# Fitting a helical minibinder to the loops of an FHA domain

A site built mostly from loops poses a mixed chemical problem. Exposed backbone groups and polar side chains lie beside hydrophobic ones, so a binder has to cover nonpolar surface without stranding groups that water would otherwise satisfy. Here the site belongs to an FHA domain-containing protein from Psathyrellaceae, and the binder has 67 residues.

Target sequence: MPTLFINLSPAKDSFAFTPKHLNLSNGPIILGSADQTGTQGEPSRESLPHNGWFGPLPTPPPSKKSSNPVEEIYPLSLSAMHAKIWMQGGKVFISDMGAAFKTFVNGACVTNEMELRSGDLLALGSKIPRNRNTPAHITDDQLKPLVAVITIS

Starting binder: NYKKMMKKLAKLAKKVVKKLMKKNGGEVTLKEFLKAMKKLLPKLPPIYKRSLYQIFFFVLAEIEAEN

In silico complex, binder last:
Amino acid sequence: MPTLFINLSPAKDSFAFTPKHLNLSNGPIILGSADQTGTQGEPSRESLPHNGWFGPLPTPPPSKKSSNPVEEIYPLSLSAMHAKIWMQGGKVFISDMGAAFKTFVNGACVTNEMELRSGDLLALGSKIPRNRNTPAHITDDQLKPLVAVITIS
Amino acid sequence: NYKKMMKKLAKLAKKVVKKLMKKNGGEVTLKEFLKAMKKLLPKLPPIYKRSLYQIFFFVLAEIEAEN
Repeated sequence: MPTLFINLSPAKDSFAFTPKHLNLSNGPIILGSADQTGTQGEPSRESLPHNGWFGPLPTPPPSKKSSNPVEEIYPLSLSAMHAKIWMQGGKVFISDMGAAFKTFVNGACVTNEMELRSGDLLALGSKIPRNRNTPAHITDDQLKPLVAVITIS
Repeated sequence: NYKKMMKKLAKLAKKVVKKLMKKNGGEVTLKEFLKAMKKLLPKLPPIYKRSLYQIFFFVLAEIEAEN
């Protein structure tokens, strides 16, 4: 049985991320925002090279010793459960899980399941325009979508 | 279902943002939005609380596109 991997490499102007190497042979993988805090009954979603969790999130919980909160940088357009990828019949498919900023493959909005192919540009979210209601501490990087070049092997 | 909850949150958030903008002469802060949403949904599970940040910016973009 062939093993099927998908690589996600950051595209130009993407929110910065370390490339992913995801094994689809063991079932679907959810792509979404990382969450390292984990609570009773809610497992943490730590960002690792072999999972679909992106970005350094969330703000660390307050400890019993006071400390200044660590500044968080994360892609604002990336939902916690953004998209799902899976293999079927030797092909790789993606669907959007109800993300507010949507999912795009080569600029086309994913409304149903869609096949991914090597060379495709996958956008998790879309660019958020800066305006007078945008808080001053929000960086240009946080307004960028997460855009990946897809390689299937 | 996560997808259904996200749709409900986006609809509610849009109403909240529009109400706050009307009250504040076309402006709204993230802090005001989060306070209003916390009051309306005090038992929101943690996975959805982080989504409120994203939804705020989504709703702001939608409203600006309408104008």

All structures and binding changes here are computational predictions, not measurements. Each design is compared with the parent sequence, meaning the best one so far. Replacements are always in the binder, which initially meets the target mainly through helix 3 and the start of helix 1.

## Y2R + I47V

Binder Tyr2, in helix 1, lies against target Met81 and hydrogen-bonds to its backbone. Ile47, in helix 3, rests on target Ala80 and Met81. Predicted affinity for this design is similar to the parent's, and the parent stays.

Arg2 only grazes Met81, and Val47 only grazes target Glu42. The contacts do not explain why losing this packing costs so little.

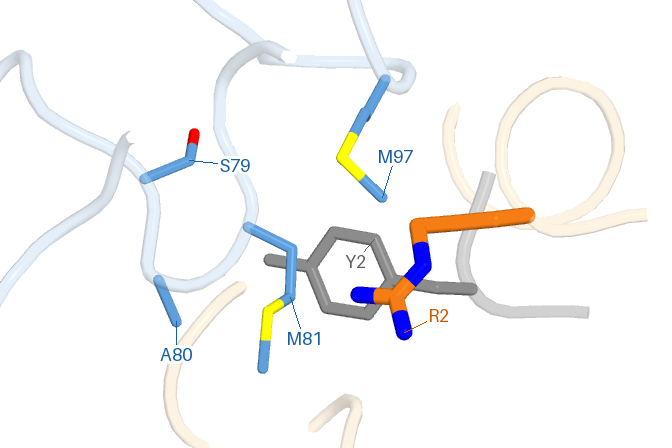
Y2R near target Ala80, Met81 and Met97, with the old side chain gray, the new one orange and target residues blue. In every panel, a dashed line is a polar contact in that particular model; the description keeps to bonds found in a majority of the models.

## S51D + A61M

In helix 3, Ser51 has no lasting target contact, while Ala61 touches target Pro129. With both replacements, binding is predicted to improve greatly, and this design becomes the parent sequence.

Asp51 hydrogen-bonds to the backbone of target Ala80, and Met61 spans target Phe101 and Pro129. Binder Gln54 also gains hydrogen bonds to target Ser79 and the Ser77 backbone. A carboxylate suits an exposed backbone NH, and flexible methionine can cover rings that alanine cannot reach, so either replacement may contribute.

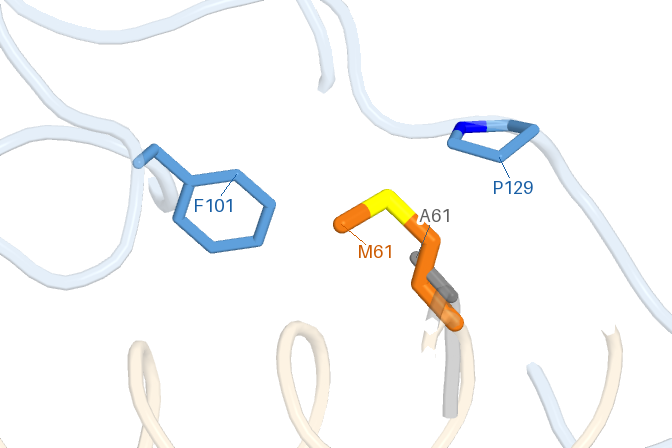
A61M beside target Phe101 and Pro129.

## Y53N + F58I

Both rings project from helix 3, Tyr53 onto target Val70 and Ile73, and Phe58 onto target Ala100 and Phe101. The modelled interaction loses much of its strength, and the pair is dropped.

No reliable pose emerges, so the new contacts are unknown. Removing two aromatic faces at once plausibly leaves too little hydrophobic packing to seat the helix.

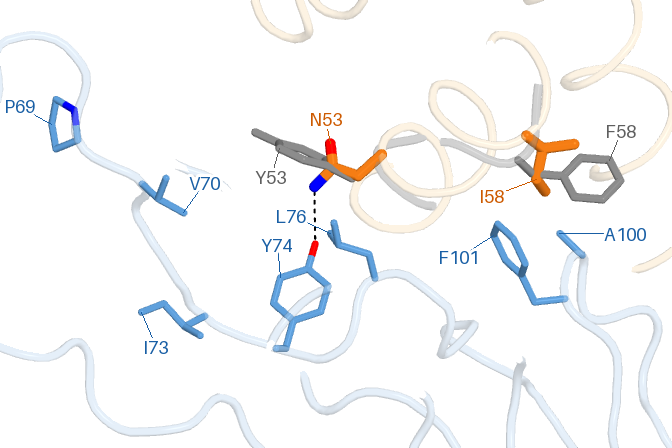
F58I and Y53N with target Val70, Ile73, Ala100 and Phe101.

## R50A + M61A

Arg50, in helix 3, forms a salt bridge with target Asp35, hydrogen-bonds to the Ala34 and Glu72 backbones, and leans on Ile73. Met61 covers target Phe101 and Pro129. Predicted affinity is lower, so the parent stands.

Ala50 makes no lasting contact and Ala61 keeps only Pro129, although binder Glu64 gains packing on target Asn131. Either truncation could account for the decline.

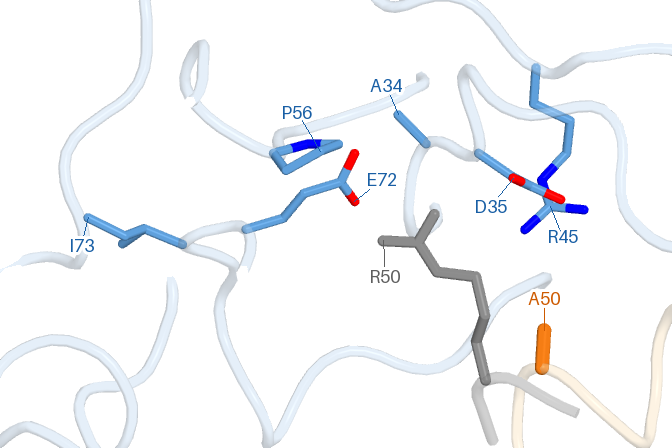
R50A near target Ala34, Asp35, Glu72 and Ile73.

## R50E + Q54V

Arg50 holds the same network around target Asp35. One turn along, Gln54 hydrogen-bonds to target Ser79 and the Ser77 and Leu78 backbones, and touches Ala100 and Phe101. Binding is expected to improve with these replacements, and the design becomes the parent sequence.

Glu50 forms a salt bridge with target Arg45, though it sits near the like charge of Asp35. Val54 nestles against target Leu76, Ser77 and Phe101, while binder Tyr2 loses contact with target Ala80. Compact nonpolar packing may be worth more here than hydrogen bonds that compete with water, but the two effects are not separated.

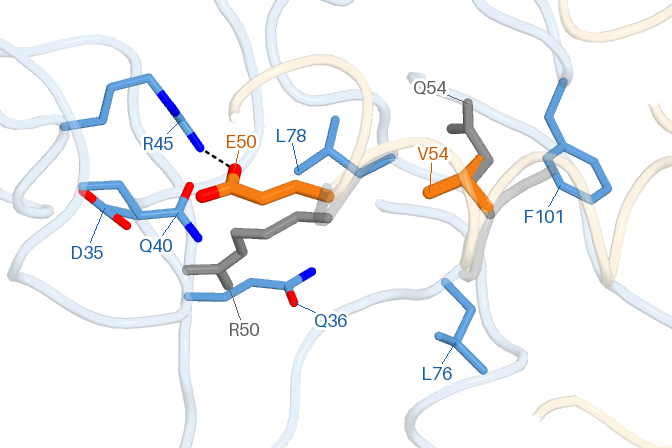
Q54V and R50E among target Asp35, Arg45, Leu76 and Phe101.

## Y53H + F58K

Tyr53 now only brushes target Gln36, while Phe58 still lies on target Ala100 and Phe101. The computed interaction loses strength, and neither replacement is kept.

His53 has no lasting contact. Lys58 retains both of phenylalanine's partners, and binder Ile47 gains contact with target Arg45. A charged chain may cover this nonpolar patch less well than a ring, though His53 could equally be responsible.

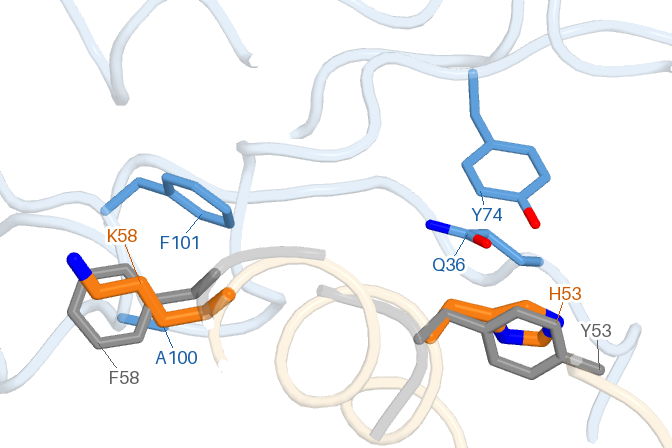
F58K and Y53H with target Gln36, Ala100 and Phe101.

## Y53H + E64D

Tyr53 skims target Gln36, and Glu64, late in helix 3, skims target Asn131. Predicted affinity is lower than the parent's, which is retained.

His53 grazes target Leu76, and Asp64 settles against Asn131. Binder Asp51 gains contact with target Ser79, but Val54 loses target Ser77 and Phe57 loses target Ile128. Slightly different seating of the helix may outweigh the gains.

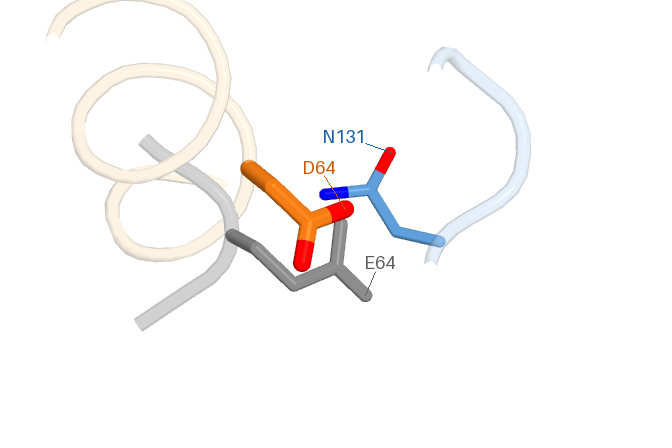
E64D beside target Asn131.

## K4R + Y53H

Lys4, in helix 1, has no lasting target contact, and Tyr53 has only its light touch on target Gln36. Binding is predicted to weaken with this pair, so the parent stays.

Arg4 also makes no lasting contact, and His53 grazes target Leu76. Again binder Asp51 gains target Ser79 while Val54 loses target Ser77. Because K4R is conservative and away from the contacts, His53, shared by three designs with weaker predictions, is the likelier cause. Tyrosine may matter more than its sparse contacts suggest.

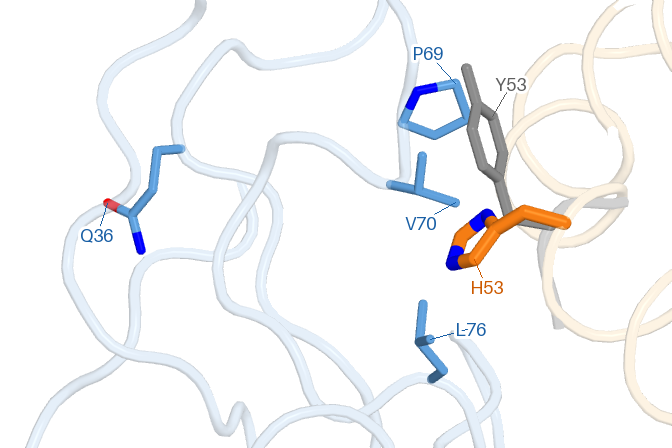
Y53H near target Gln36, Pro69, Val70 and Leu76.

## M21H + E64A

Met21, in helix 1, lightly touches target Asn133, as Glu64 does target Asn131. The modelled interaction loses a great deal of strength, and the design is set aside.

Neither new side chain holds a target contact. Binder Tyr53 gains target Ile73, while Phe57 loses target Ile128. That shift may matter, but such small changes do not readily explain the size of the drop.

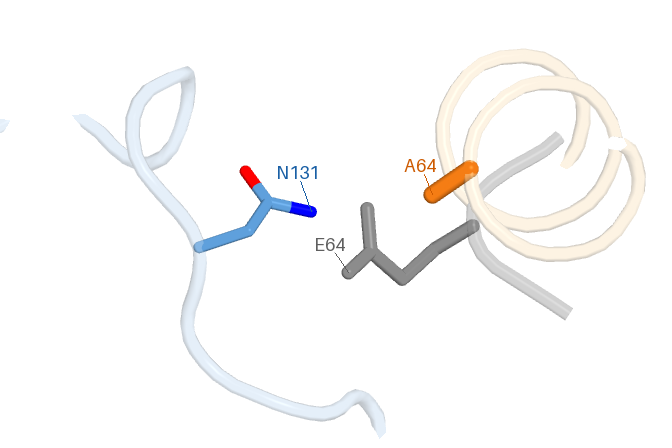
E64A beside target Asn131.

## M6Y + V54A

Met6, in helix 1, grazes target Ser79 and Gly98, while Val54 fits against target Leu76, Ser77 and Phe101. Predicted affinity is far lower, leaving the parent in place.

Tyr6 lies along target Gly98, Ala99 and Ala100, hydrogen-bonding to Ser79 and the Ala100 backbone. Ala54 scarcely reaches target Leu76, Leu78 and Phe101. A gap under the middle of helix 3 may cost more than the new ring supplies.

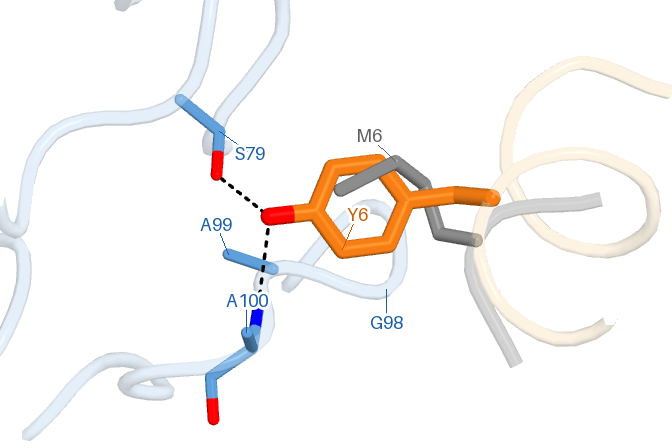
M6Y beside target Ser79, Gly98, Ala99 and Ala100.

## F56L + F57Q

In helix 3, Phe56 brushes target Asn133, and Phe57 sits among target Leu76, Ile128, Pro135 and Ile138. With these replacements, binding is expected to weaken sharply, and both are discarded.

Leu56 has no lasting contact, and Gln57 only grazes target Leu76, Phe101 and Ile128. The likeliest reason is that a polar amide cannot fill this hydrophobic cluster as a phenyl ring does.

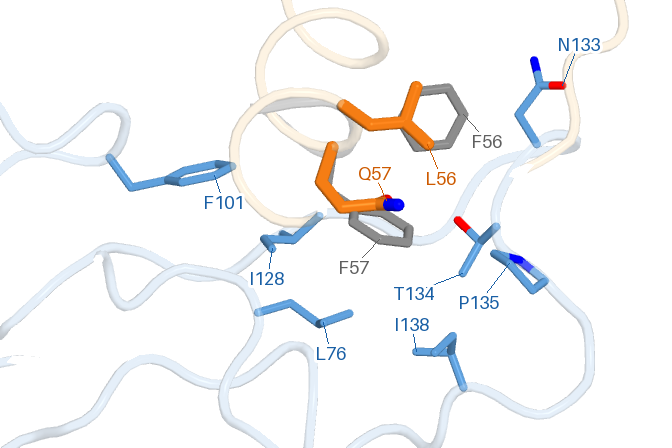
F57Q and F56L near target Leu76, Ile128, Asn133, Pro135 and Ile138.

## Y2W + I47R

Tyr2 lies on target Met81 and Met97 and hydrogen-bonds to the Met81 backbone. Ile47 covers target Ala80 and Met81. The predicted interaction loses much of its strength, so the parent is unchanged.

Trp2 keeps tyrosine's contacts and adds Ala80, and binder Asp51 gains target Ser79. Arg47 turns to a salt bridge with target Glu42. Since Val47 also left its patch without a comparable penalty, lost packing is an incomplete explanation. Added bulk or charge may contribute.

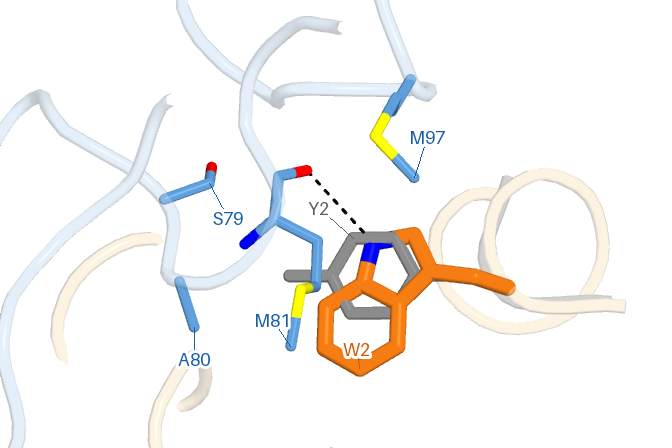
Y2W near target Ser79, Ala80, Met81 and Met97.

## E27D + V54M

Glu27, in a binder loop, skims target Asn133, and Val54 rests on target Leu76, Ser77 and Phe101. Computed affinity is lower, and the parent is kept.

Asp27 forms a salt bridge with target Arg132. Met54 keeps valine's partners and adds target Ser79 and Ala100. The added contacts do not account for a decline, though a long, flexible chain may fit less comfortably than valine.

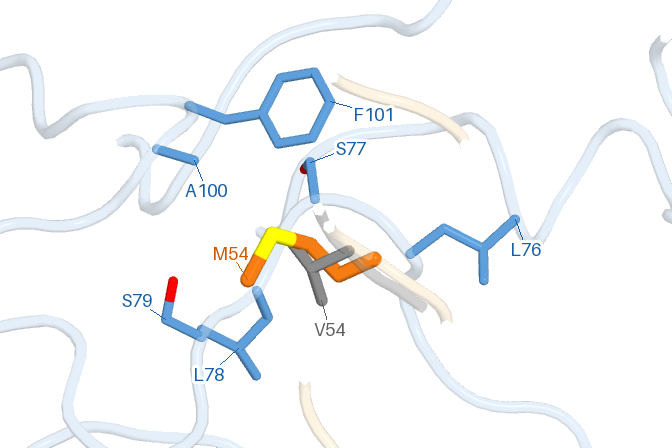
V54M among target Leu76, Ser77, Ser79, Ala100 and Phe101.

## I47P + D51L

Ile47 rests on target Ala80 and Met81, and Asp51 hydrogen-bonds to the Ala80 backbone. Binding is predicted to weaken greatly, and neither replacement goes forward.

The design yields no dependable pose. Leucine's side chain cannot make aspartate's hydrogen bond, and proline may alter the start of helix 3, so either could unseat the binder.

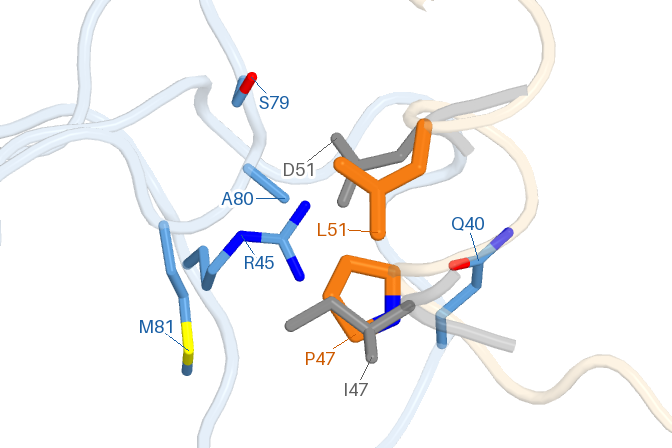
I47P and D51L, laid onto the parent's pose, near target Arg45, Ser79, Ala80 and Met81.

## M6R + L30Q

Met6 lightly touches target Ser79 and Gly98, and Leu30, in helix 2, brushes target Pro135. The modelled interaction is far weaker, so the parent remains.

Arg6 lies on target Gly98 and hydrogen-bonds to the Met81 and Met97 backbones, while binder Tyr2 loses its own bond to Met81. Gln30 has no lasting contact. Arginine may merely displace an existing interaction, and glutamine may disturb the binder's hydrophobic packing.

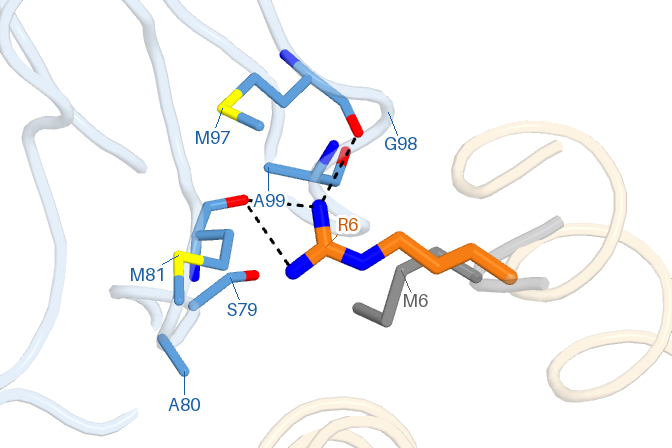
M6R near target Ser79, Met81, Met97 and Gly98.

## M21N + E50T

Met21 grazes target Asn133, and Glu50 pairs with target Arg45 close to Asp35. Predicted affinity is similar, and the parent is retained.

Asn21 makes no lasting contact, Thr50 only skims target Ser33, Arg45 and Ala80, and binder Ile47 loses Ala80. The salt bridge appears dispensable, perhaps because removing it also relieves repulsion from Asp35.

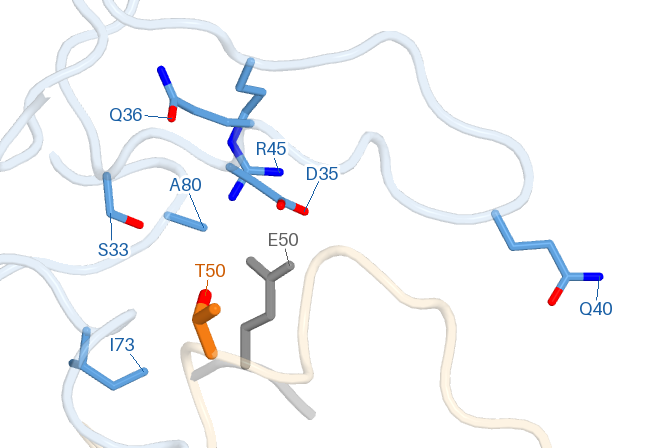
E50T near target Ser33, Asp35, Arg45 and Ala80.

## F57Y + L60F

Phe57 occupies the cluster of target Leu76, Ile128, Pro135 and Ile138, and Leu60, a turn later, rests on target Asn133. With both enlarged, binding is expected to weaken greatly, and the pair is dropped.

Tyr57 loses Ile138, Phe60 stays on Asn133, and binder Asp51 gains target Ser79. A hydroxyl may be unwelcome in the nonpolar cluster, although crowding by Phe60 is also possible.

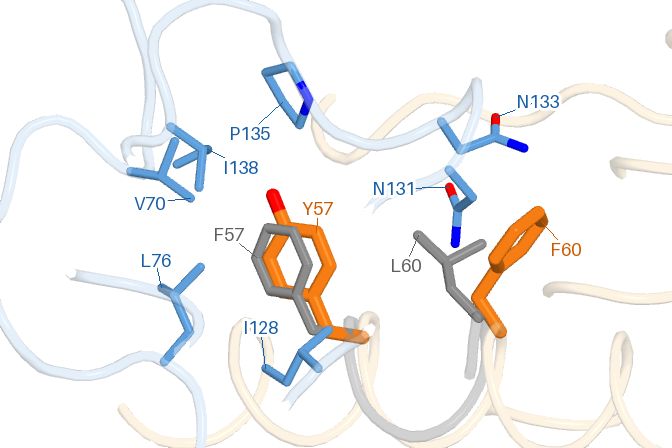
F57Y and L60F near target Leu76, Ile128, Asn133, Pro135 and Ile138.

## Y2F + V54M

Tyr2 touches target Met81 and Met97 and bonds to the Met81 backbone, while Val54 meets target Leu76, Ser77 and Phe101. The computed interaction loses much of its strength, so the parent stands.

Phe2 keeps only its Met81 packing, and Met54 again extends to target Ser79 and Ala100. Binder Lys3 gains a hydrogen bond to the target Asp96 backbone, and Asp51 gains Ser79. The drop exceeds that of E27D + V54M, hinting that tyrosine's hydroxyl helps in this parent, though the earlier design with Arg2 tolerated its loss.

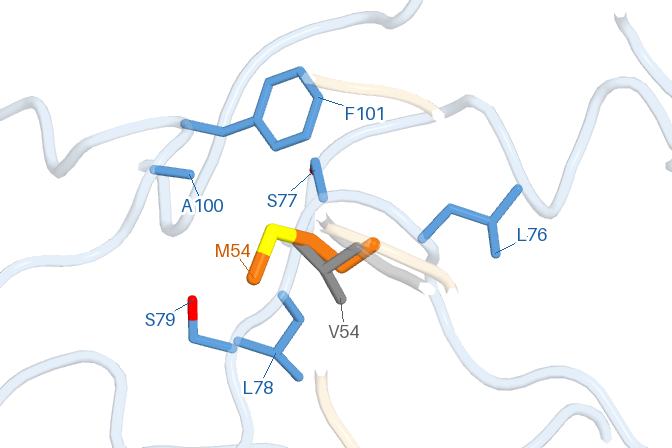
V54M with target Leu76, Leu78, Ser79, Ala100 and Phe101.

## G26S + V54N

Gly26, in a binder loop, brushes target Asn133, and Val54 lies against target Leu76, Ser77 and Phe101. Predicted affinity is far lower, and the design is not kept.

Ser26 still only brushes Asn133. Asn54 hydrogen-bonds to target Ser79 and the Leu78 backbone and touches Phe101, but gives up Leu76. As with glutamine, polar bonds may not repay the cost of shedding water here. Replacing glycine could also strain the loop.

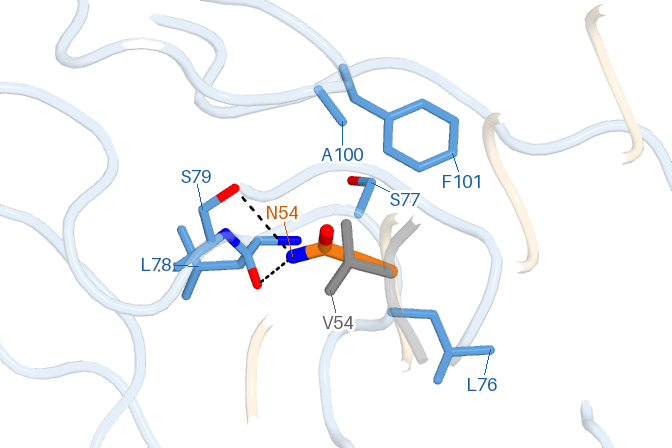
V54N among target Leu76, Leu78, Ser79 and Phe101.

## The overall best design

The best design carries R50E + S51D + Q54V + A61M. Its interface is modelled with confidence, and its predicted binding is far stronger than that of the starting binder.

Final binder: NYKKMMKKLAKLAKKVVKKLMKKNGGEVTLKEFLKAMKKLLPKLPPIYKEDLYVIFFFVLMEIEAEN

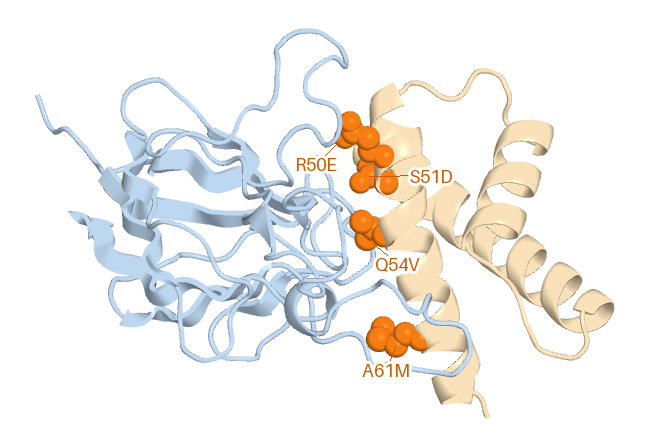
The whole final complex, with the target pale blue, the binder pale orange and side chains that differ from the start as orange spheres.

## What this target wants from a binder

Because replacements come in pairs, preferences at single positions remain inferences. The predictions favor a hydrophobic face on helix 3: compact valine at 54 against target Leu76 and Phe101, phenylalanine at 57 among target Leu76, Ile128, Pro135 and Ile138, phenylalanine at 58 over target Ala100 and Phe101, and methionine at 61 across target Phe101 and Pro129.

Around that face, they favor aspartate at 51 for the target Ala80 backbone, tyrosine at 2 and isoleucine at 47 near target Met81, and tyrosine at 53. Binder Lys3 rests on target Met97 and Gly98, while Leu60 and the Val28 backbone meet target Asn133. Position 50 appears to accept glutamate or threonine.

The predictions argue against smaller, longer or polar side chains at 54, polar groups at 57 or 58, and histidine at 53. They also give little support to adding peripheral salt bridges or hydrogen bonds while disturbing the central packing.